Interviewer: The target is phosphoenolpyruvate--glycerone phosphotransferase from Bacillota.

Target sequence: MVGIVLVSHTPKIAEGTLELIKQMTGEKVIMEIAAGTCDNRLGTDPVLIGEKIRKADTGDGVIVIVDLGSSIMSTEVAIESLEEPTRSRAAIADAPFVEGAIAAAMEASFGKGLQDVKMPPKTRGV

Starting minibinder: QSLTRDEMRKFLDLIGIKDPDRVDEVVEEYMKNGRVSEKNLERLRREGDNPDIDIMLNYLKSYMQ

In silico complex, binder last:
């Protein structure tokens, strides 16, 4: 199953999103949170992000969902610091945080591969 | 993009549809038509056992013709 990492500046945003997703899909989806810094300050920590990506990778890859554009650089640093094969199967989704996390969790719960979890179907108003 | 038969069964399990006859009916409708009718979507909304049923049914719509 593709793993999911939520990267956010504060734990509260990611924890609330995770709580919703667990209610929707149960405990079936592999989800990790990399939020804040090790000294409980707001921000992102590439070391923590890398640790969570390793933990979420069960062999099918990891999709990272970020709260803000500023988290992209920290996540790219984290991914570039990973060893193979995990580095080659870690990717950042280009999606809004909450909607992207829901879509990634739904696709992962279906057993979809890394590219499908990264690029879920567009949600239309119908 | 479309769901497979197994993926649709998984979706129906996630929203708490347990009756095998209901599951089969909805799966066959989807596989035949590429969508679930508004009548059957409303039945799923009423009969489902998931507090987020509206979010999940809205997500299902992204897989319909």
């Amino acid at each position: 199953m593709v793993g999911i990492v939520l990267v956010s500046h504060t734990p509260k945003i990611a924890e609330g999103t995770l709580e919703l997703i667990k209610q929707m899909t149960g405990e079936k989806v592999i989800m990790e949170i990399a939020a804040g810094t090790c000294d409980n300050r707001l921000g992102t920590d590439p070391v923590l992000i890398g640790e969570k990506i390793r933990k979420a990778d069960t062999g099918d890859g990891v999709i990272v969902i970020v709260d803000l554009g500023s988290s992209i650089m920290s996540t790219e640093v984290a991914i570039e610091s990973l060893e193979e094969p995990t580095r080659s199967r870690a990717a950042i989704a280009d999606a809004p945080f909450v909607e992207g996390a829901i879509a990634a969790a739904m696709e992962a719960s279906f057993g979809k591969g890394l590219q499908d979890v990264k690029m879920p179907p567009k949600t239309r108003g119908v | 993009q479309s769901l497979t038969r197994d993926e649709m069964r998984k979706f129906l399990d996630l929203i708490g549809i347990k009756d095998p006859d209901r599951v089969d009916e909805v799966v066959e409708e989807y596989m035949k038509n590429g969508r679930v009718s508004e009548k059957n979507l409303e039945r799923l909304r009423r009969e489902g056992d998931n507090p987020d049923i509206d979010i999940m049914l809205n997500y299902l719509k992204s897989y319909m013709q």

Designer: All structures and binding effects described here are computed predictions, not laboratory measurements.

Interviewer: The first trial makes L14->M and N58->D. What happens?

Designer: Binder L14, in helix 1, rests against target T25, while N58, in helix 4, grazes target T123. Predicted affinity increases greatly, and both mutations enter the working design. M14 keeps T25 and reaches target M106, S109 and F110; D58 has no stable contact. Flexible methionine may fill this largely nonpolar patch better, though the mutations' effects cannot be separated.

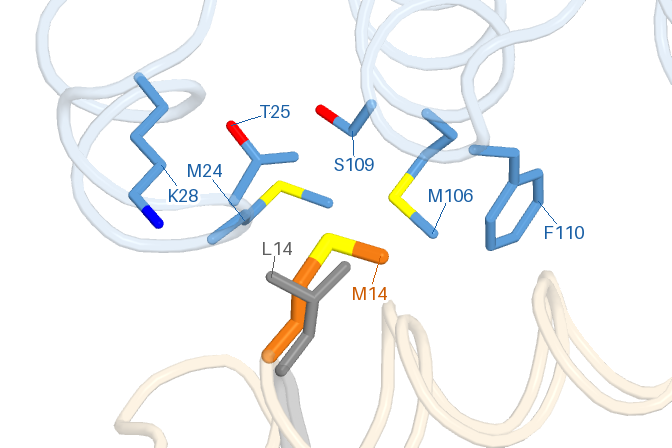
L14->M near target T25, M106, S109 and F110, with the old side chain gray, the new orange and target residues blue. In every panel, a dashed line is a polar contact in that particular model; only those that persist from model to model count as bonds in the text.

Interviewer: What about F11->I with S62->Y?

Designer: F11, in helix 1, lies against target M106 and F110, and S62, in helix 4, against target P121. Predicted binding is sharply reduced. The binder has no reliable placement, so lost aromatic packing and crowding near P121 are only possibilities.

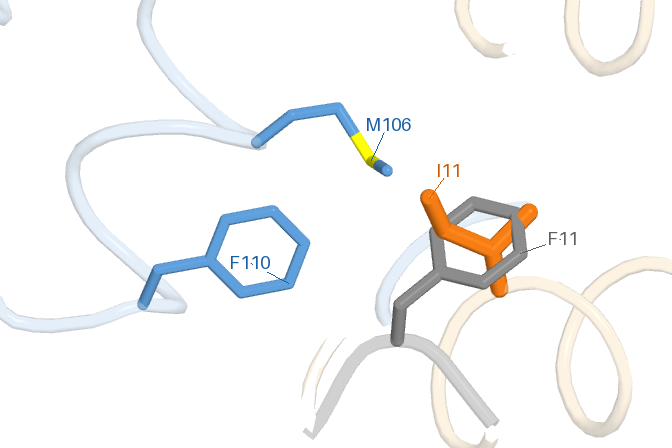
F11->I beside target M106 and F110.

Interviewer: And D58->S with S62->E?

Designer: D58 has no lasting partner, and S62 meets target P121. The pair is predicted to be very damaging. S58 brushes target V126 and E62 moves to target K122, while binder Y63 loses its hydrogen bond to target K112. That rearrangement may be the cost.

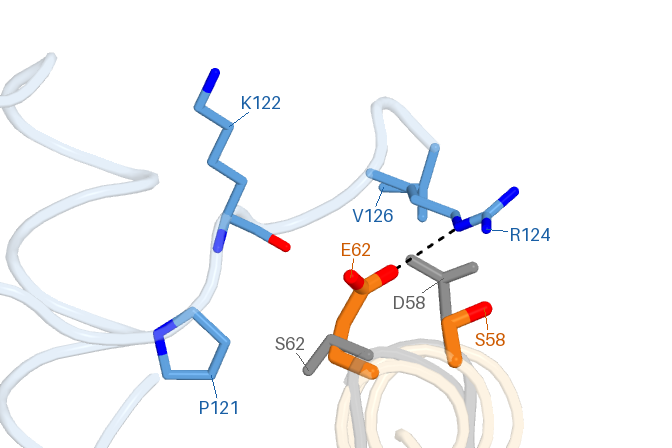
S62->E and D58->S near target P121, K122 and V126.

Interviewer: How does M14->F fare?

Designer: M14 spans target T25, M106, S109 and F110. Predicted affinity decreases steeply, and no dependable complex emerges. A rigid ring may not fit where a flexible chain does.

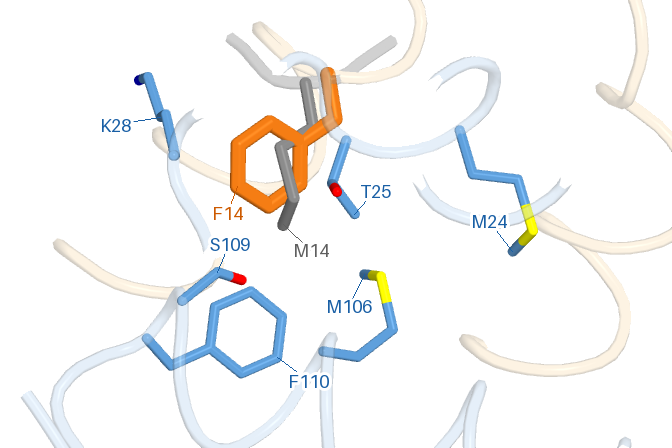
M14->F among target T25, M106, S109 and F110.

Interviewer: What comes of Y59->W with S62->I?

Designer: Y59, in helix 4, touches target A103 and M106 and hydrogen-bonds to target E107; S62 contacts target P121. The variant is far inferior by the score. W59 adds target F110 and I62 adds target K122 and T123, but the E107 bond disappears. Extra packing may not compensate for tyrosine's hydroxyl, though either mutation could be responsible.

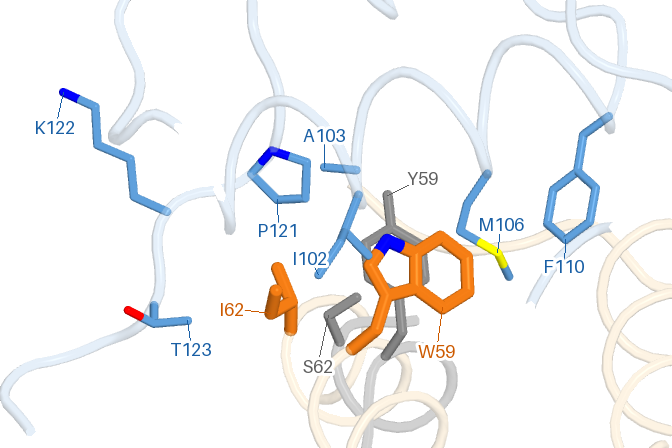
Y59->W and S62->I near target A103, M106, F110 and P121.

Interviewer: And S62->W alone?

Designer: Replacing the serine beside target P121 is predicted to be highly damaging. The binder's placement becomes uncertain, perhaps because tryptophan is too bulky here.

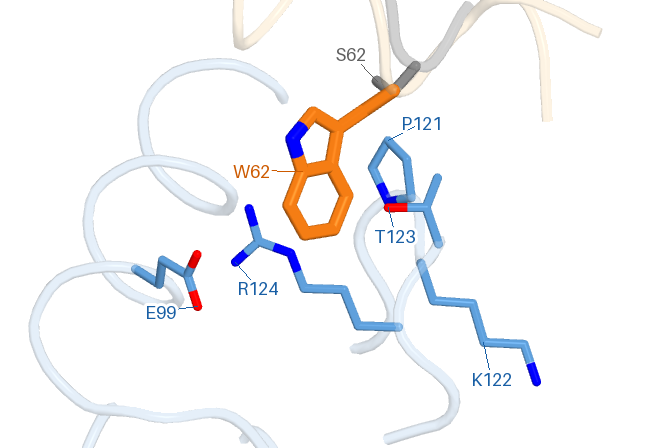
S62->W beside target P121 and K122.

Interviewer: What do K10->H and F11->D do?

Designer: K10, in helix 1, leans on target F110 and hydrogen-bonds to its backbone; F11 covers target M106 and F110. Predicted binding is greatly reduced, with no trustworthy arrangement to inspect. A charge against that greasy patch is probably costly, and histidine may miss the backbone.

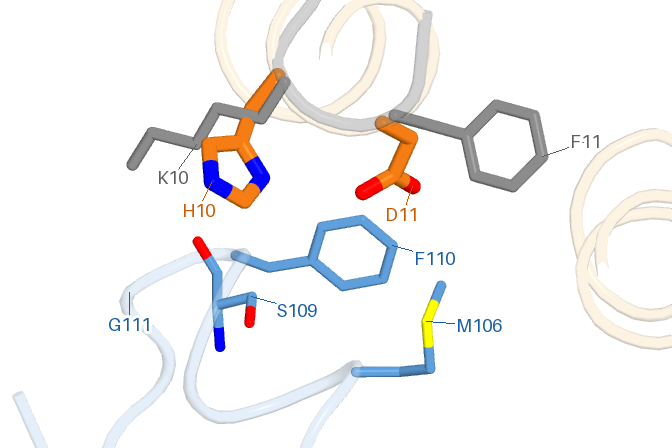
K10->H and F11->D, overlaid on the working design's pose, near target M106 and F110.

Interviewer: How about M14->I with N50->S?

Designer: M14 occupies the patch between target T25 and F110, and binder loop residue N50 hydrogen-bonds to the backbone of target M24. Predicted affinity decreases markedly, and the complex is unresolved. Branched isoleucine may fit poorly, or serine may be too short for that bond.

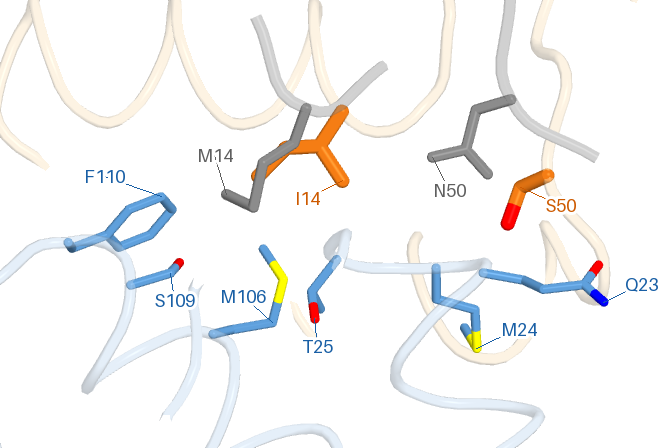
M14->I and N50->S near target M24, T25 and F110.

Interviewer: What does N50->Y give?

Designer: This removes the same amide from target M24's backbone, and the result is far inferior by the score. Without a credible pose, I can only infer that a compact hydrogen-bonding group suits this loop better than a ring.

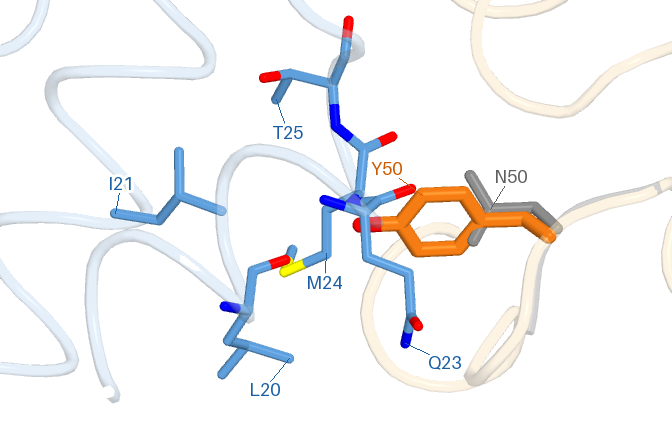
N50->Y, overlaid on the working design's pose, near target Q23 and M24.

Interviewer: And F11->H?

Designer: F11 contacts target M106 and F110. Predicted binding is strongly reduced. H11 retains only F110, suggesting that a smaller, more polar ring covers this hydrophobic surface poorly.

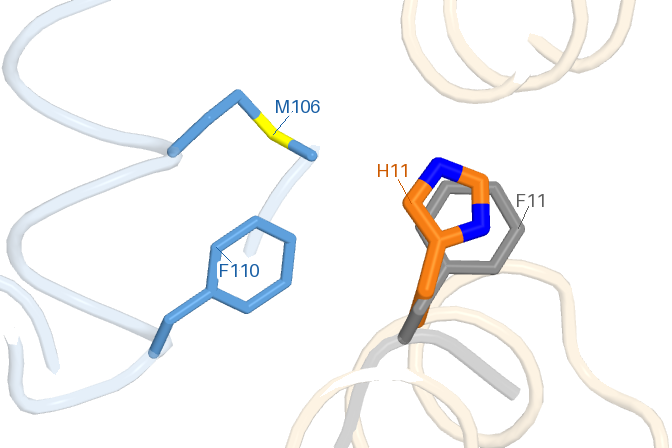
F11->H against target M106 and F110.

Interviewer: What happens with D52->P?

Designer: D52, in a binder loop, touches target Q23 and M24 and hydrogen-bonds to Q23. The mutation is predicted to be very damaging. P52 adds target L20 but loses that bond, which may matter more; proline could also strain the loop.

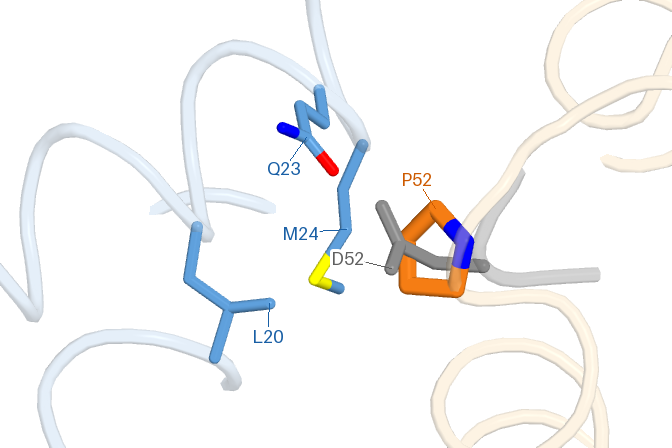
D52->P beside target L20, Q23 and M24.

Interviewer: And M56->R?

Designer: M56, in helix 4, nestles against target M24 and M106. Predicted affinity decreases sharply, leaving no convincing placement. Burying a charge between methionines is the likely problem.

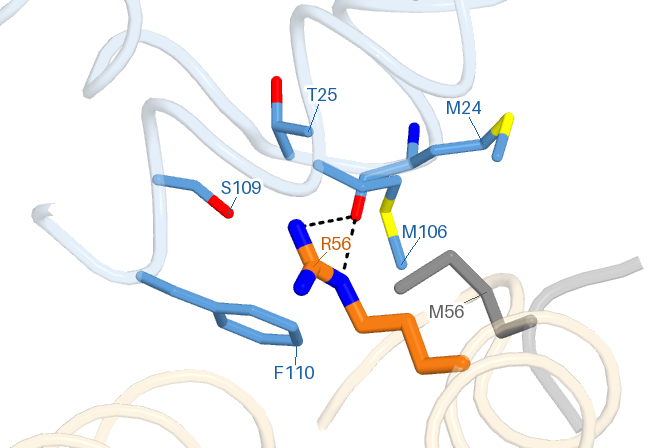
M56->R near target M24 and M106.

Interviewer: How does D52->Q fare?

Designer: Again, D52 touches target M24 and bonds to target Q23. Predicted binding is improved, and Q52 joins the working design. It keeps those contacts and reaches target L20, while binder D13 forms a salt bridge with target K28. The longer, neutral side chain seems to add packing without sacrificing the hydrogen bond.

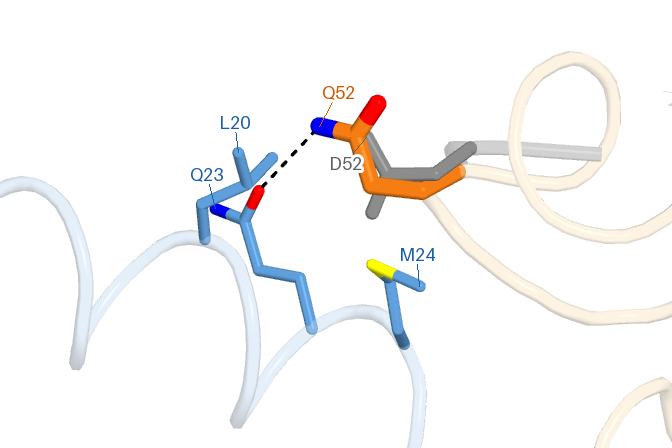
D52->Q beside target L20, Q23 and M24.

Interviewer: What about Q52->S with D58->N?

Designer: Q52 engages target L20, Q23 and M24, whereas D58 has no regular partner. The pair is inferior by the score. S52 loses L20 and the Q23 hydrogen bond, although N58 bonds to the backbone of target G125. Serine's short reach is a plausible cause, but it is not isolated.

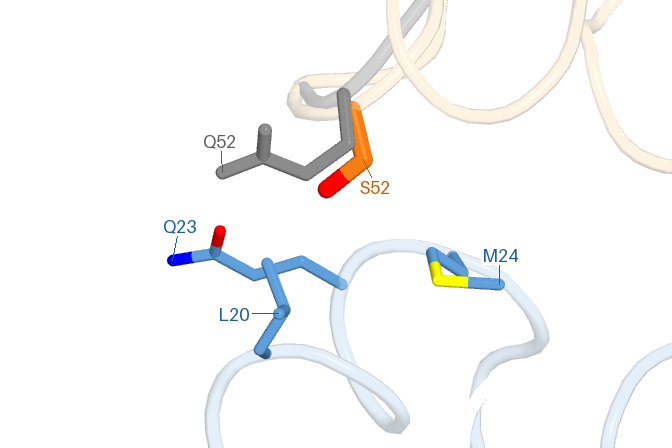
Q52->S beside target L20, Q23 and M24.

Interviewer: And M14->Q?

Designer: In the working design, M14 now touches target T25, K28, S109 and F110. Predicted affinity decreases. Q14 trades that packing for a hydrogen bond to S109, suggesting that nonpolar character matters as well as length.

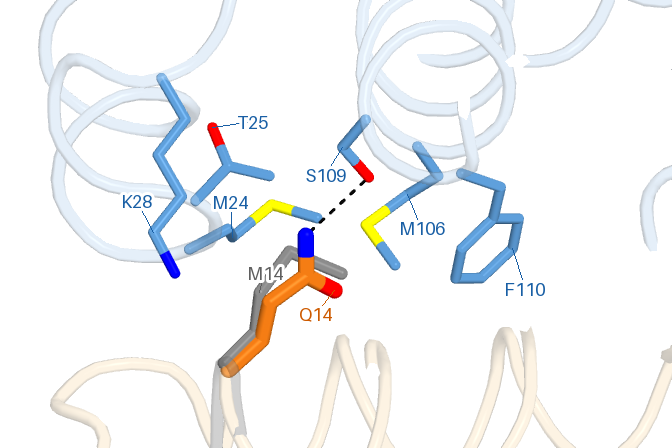
M14->Q among target T25, K28, S109 and F110.

Interviewer: What follows from K61->Q with S62->W?

Designer: In helix 4, K61 skims target R124 and S62 meets target P121. Predicted binding is much reduced. Neither replacement holds a contact, consistent with tryptophan's poor showing alone; the effect of Q61 remains unclear.

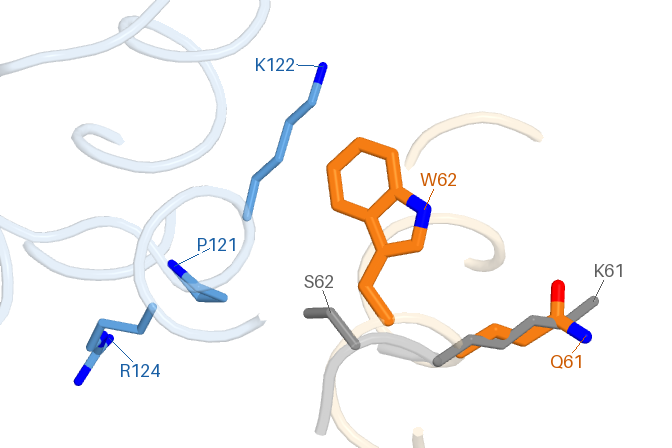
S62->W and K61->Q near target P121, K122 and R124.

Interviewer: And M14->Q with Y63->L?

Designer: M14 fills the patch by target T25 and F110. Y63, in helix 4, hydrogen-bonds to target E107 and K112 and lies against target E107 and P121. Together the mutations are predicted to be severely damaging. The binder shifts, Q14 bonds to target K28 and the M24 backbone, and L63 has no stable partner. The loss exceeds that from M14->Q alone, suggesting that tyrosine's ring and hydroxyl help anchor the binder.

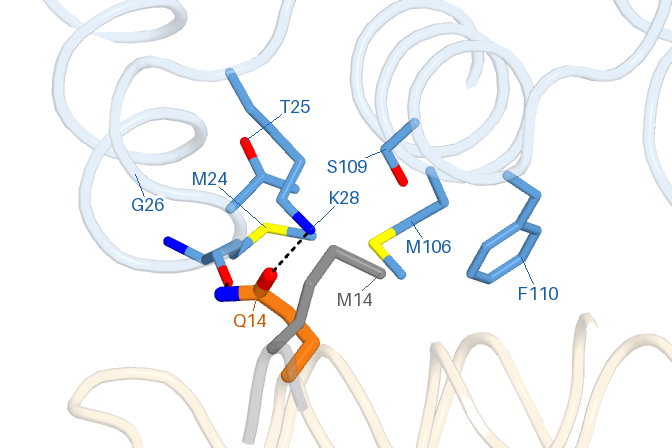
M14->Q near target M24, T25 and K28.

Interviewer: Which design is best overall?

Designer: The one carrying L14->M, D52->Q and N58->D, which is far superior to the start by the score and has a confidently predicted interface.

Its sequence: QSLTRDEMRKFLDMIGIKDPDRVDEVVEEYMKNGRVSEKNLERLRREGDNPQIDIMLDYLKSYMQ

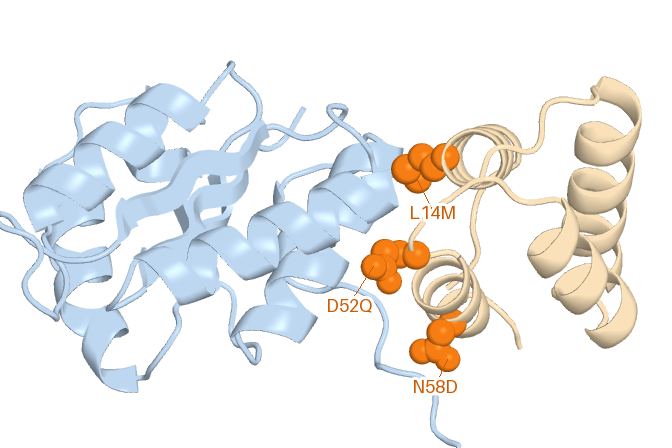
The final complex, with the target pale blue, the binder pale orange and the mutated side chains as orange spheres.

Interviewer: What does this target want from a binder?

Designer: The predictions favor nonpolar cover over target M24, M106 and F110, supplied by binder F11, M14 and M56. Position 11 prefers a hydrophobic ring, and position 14 a flexible, unbranched, nonpolar chain.

Around that core, they favor hydrogen bonds: binder N50 to the target M24 backbone, Q52 to target Q23 while reaching L20, and Y59 and Y63 to target E107. Small serine does best at binder position 62, beside target P121.

They argue against polar or charged groups in the core, bulky rings at binder positions 14, 50 and 62, and giving up those surrounding hydrogen bonds for extra packing.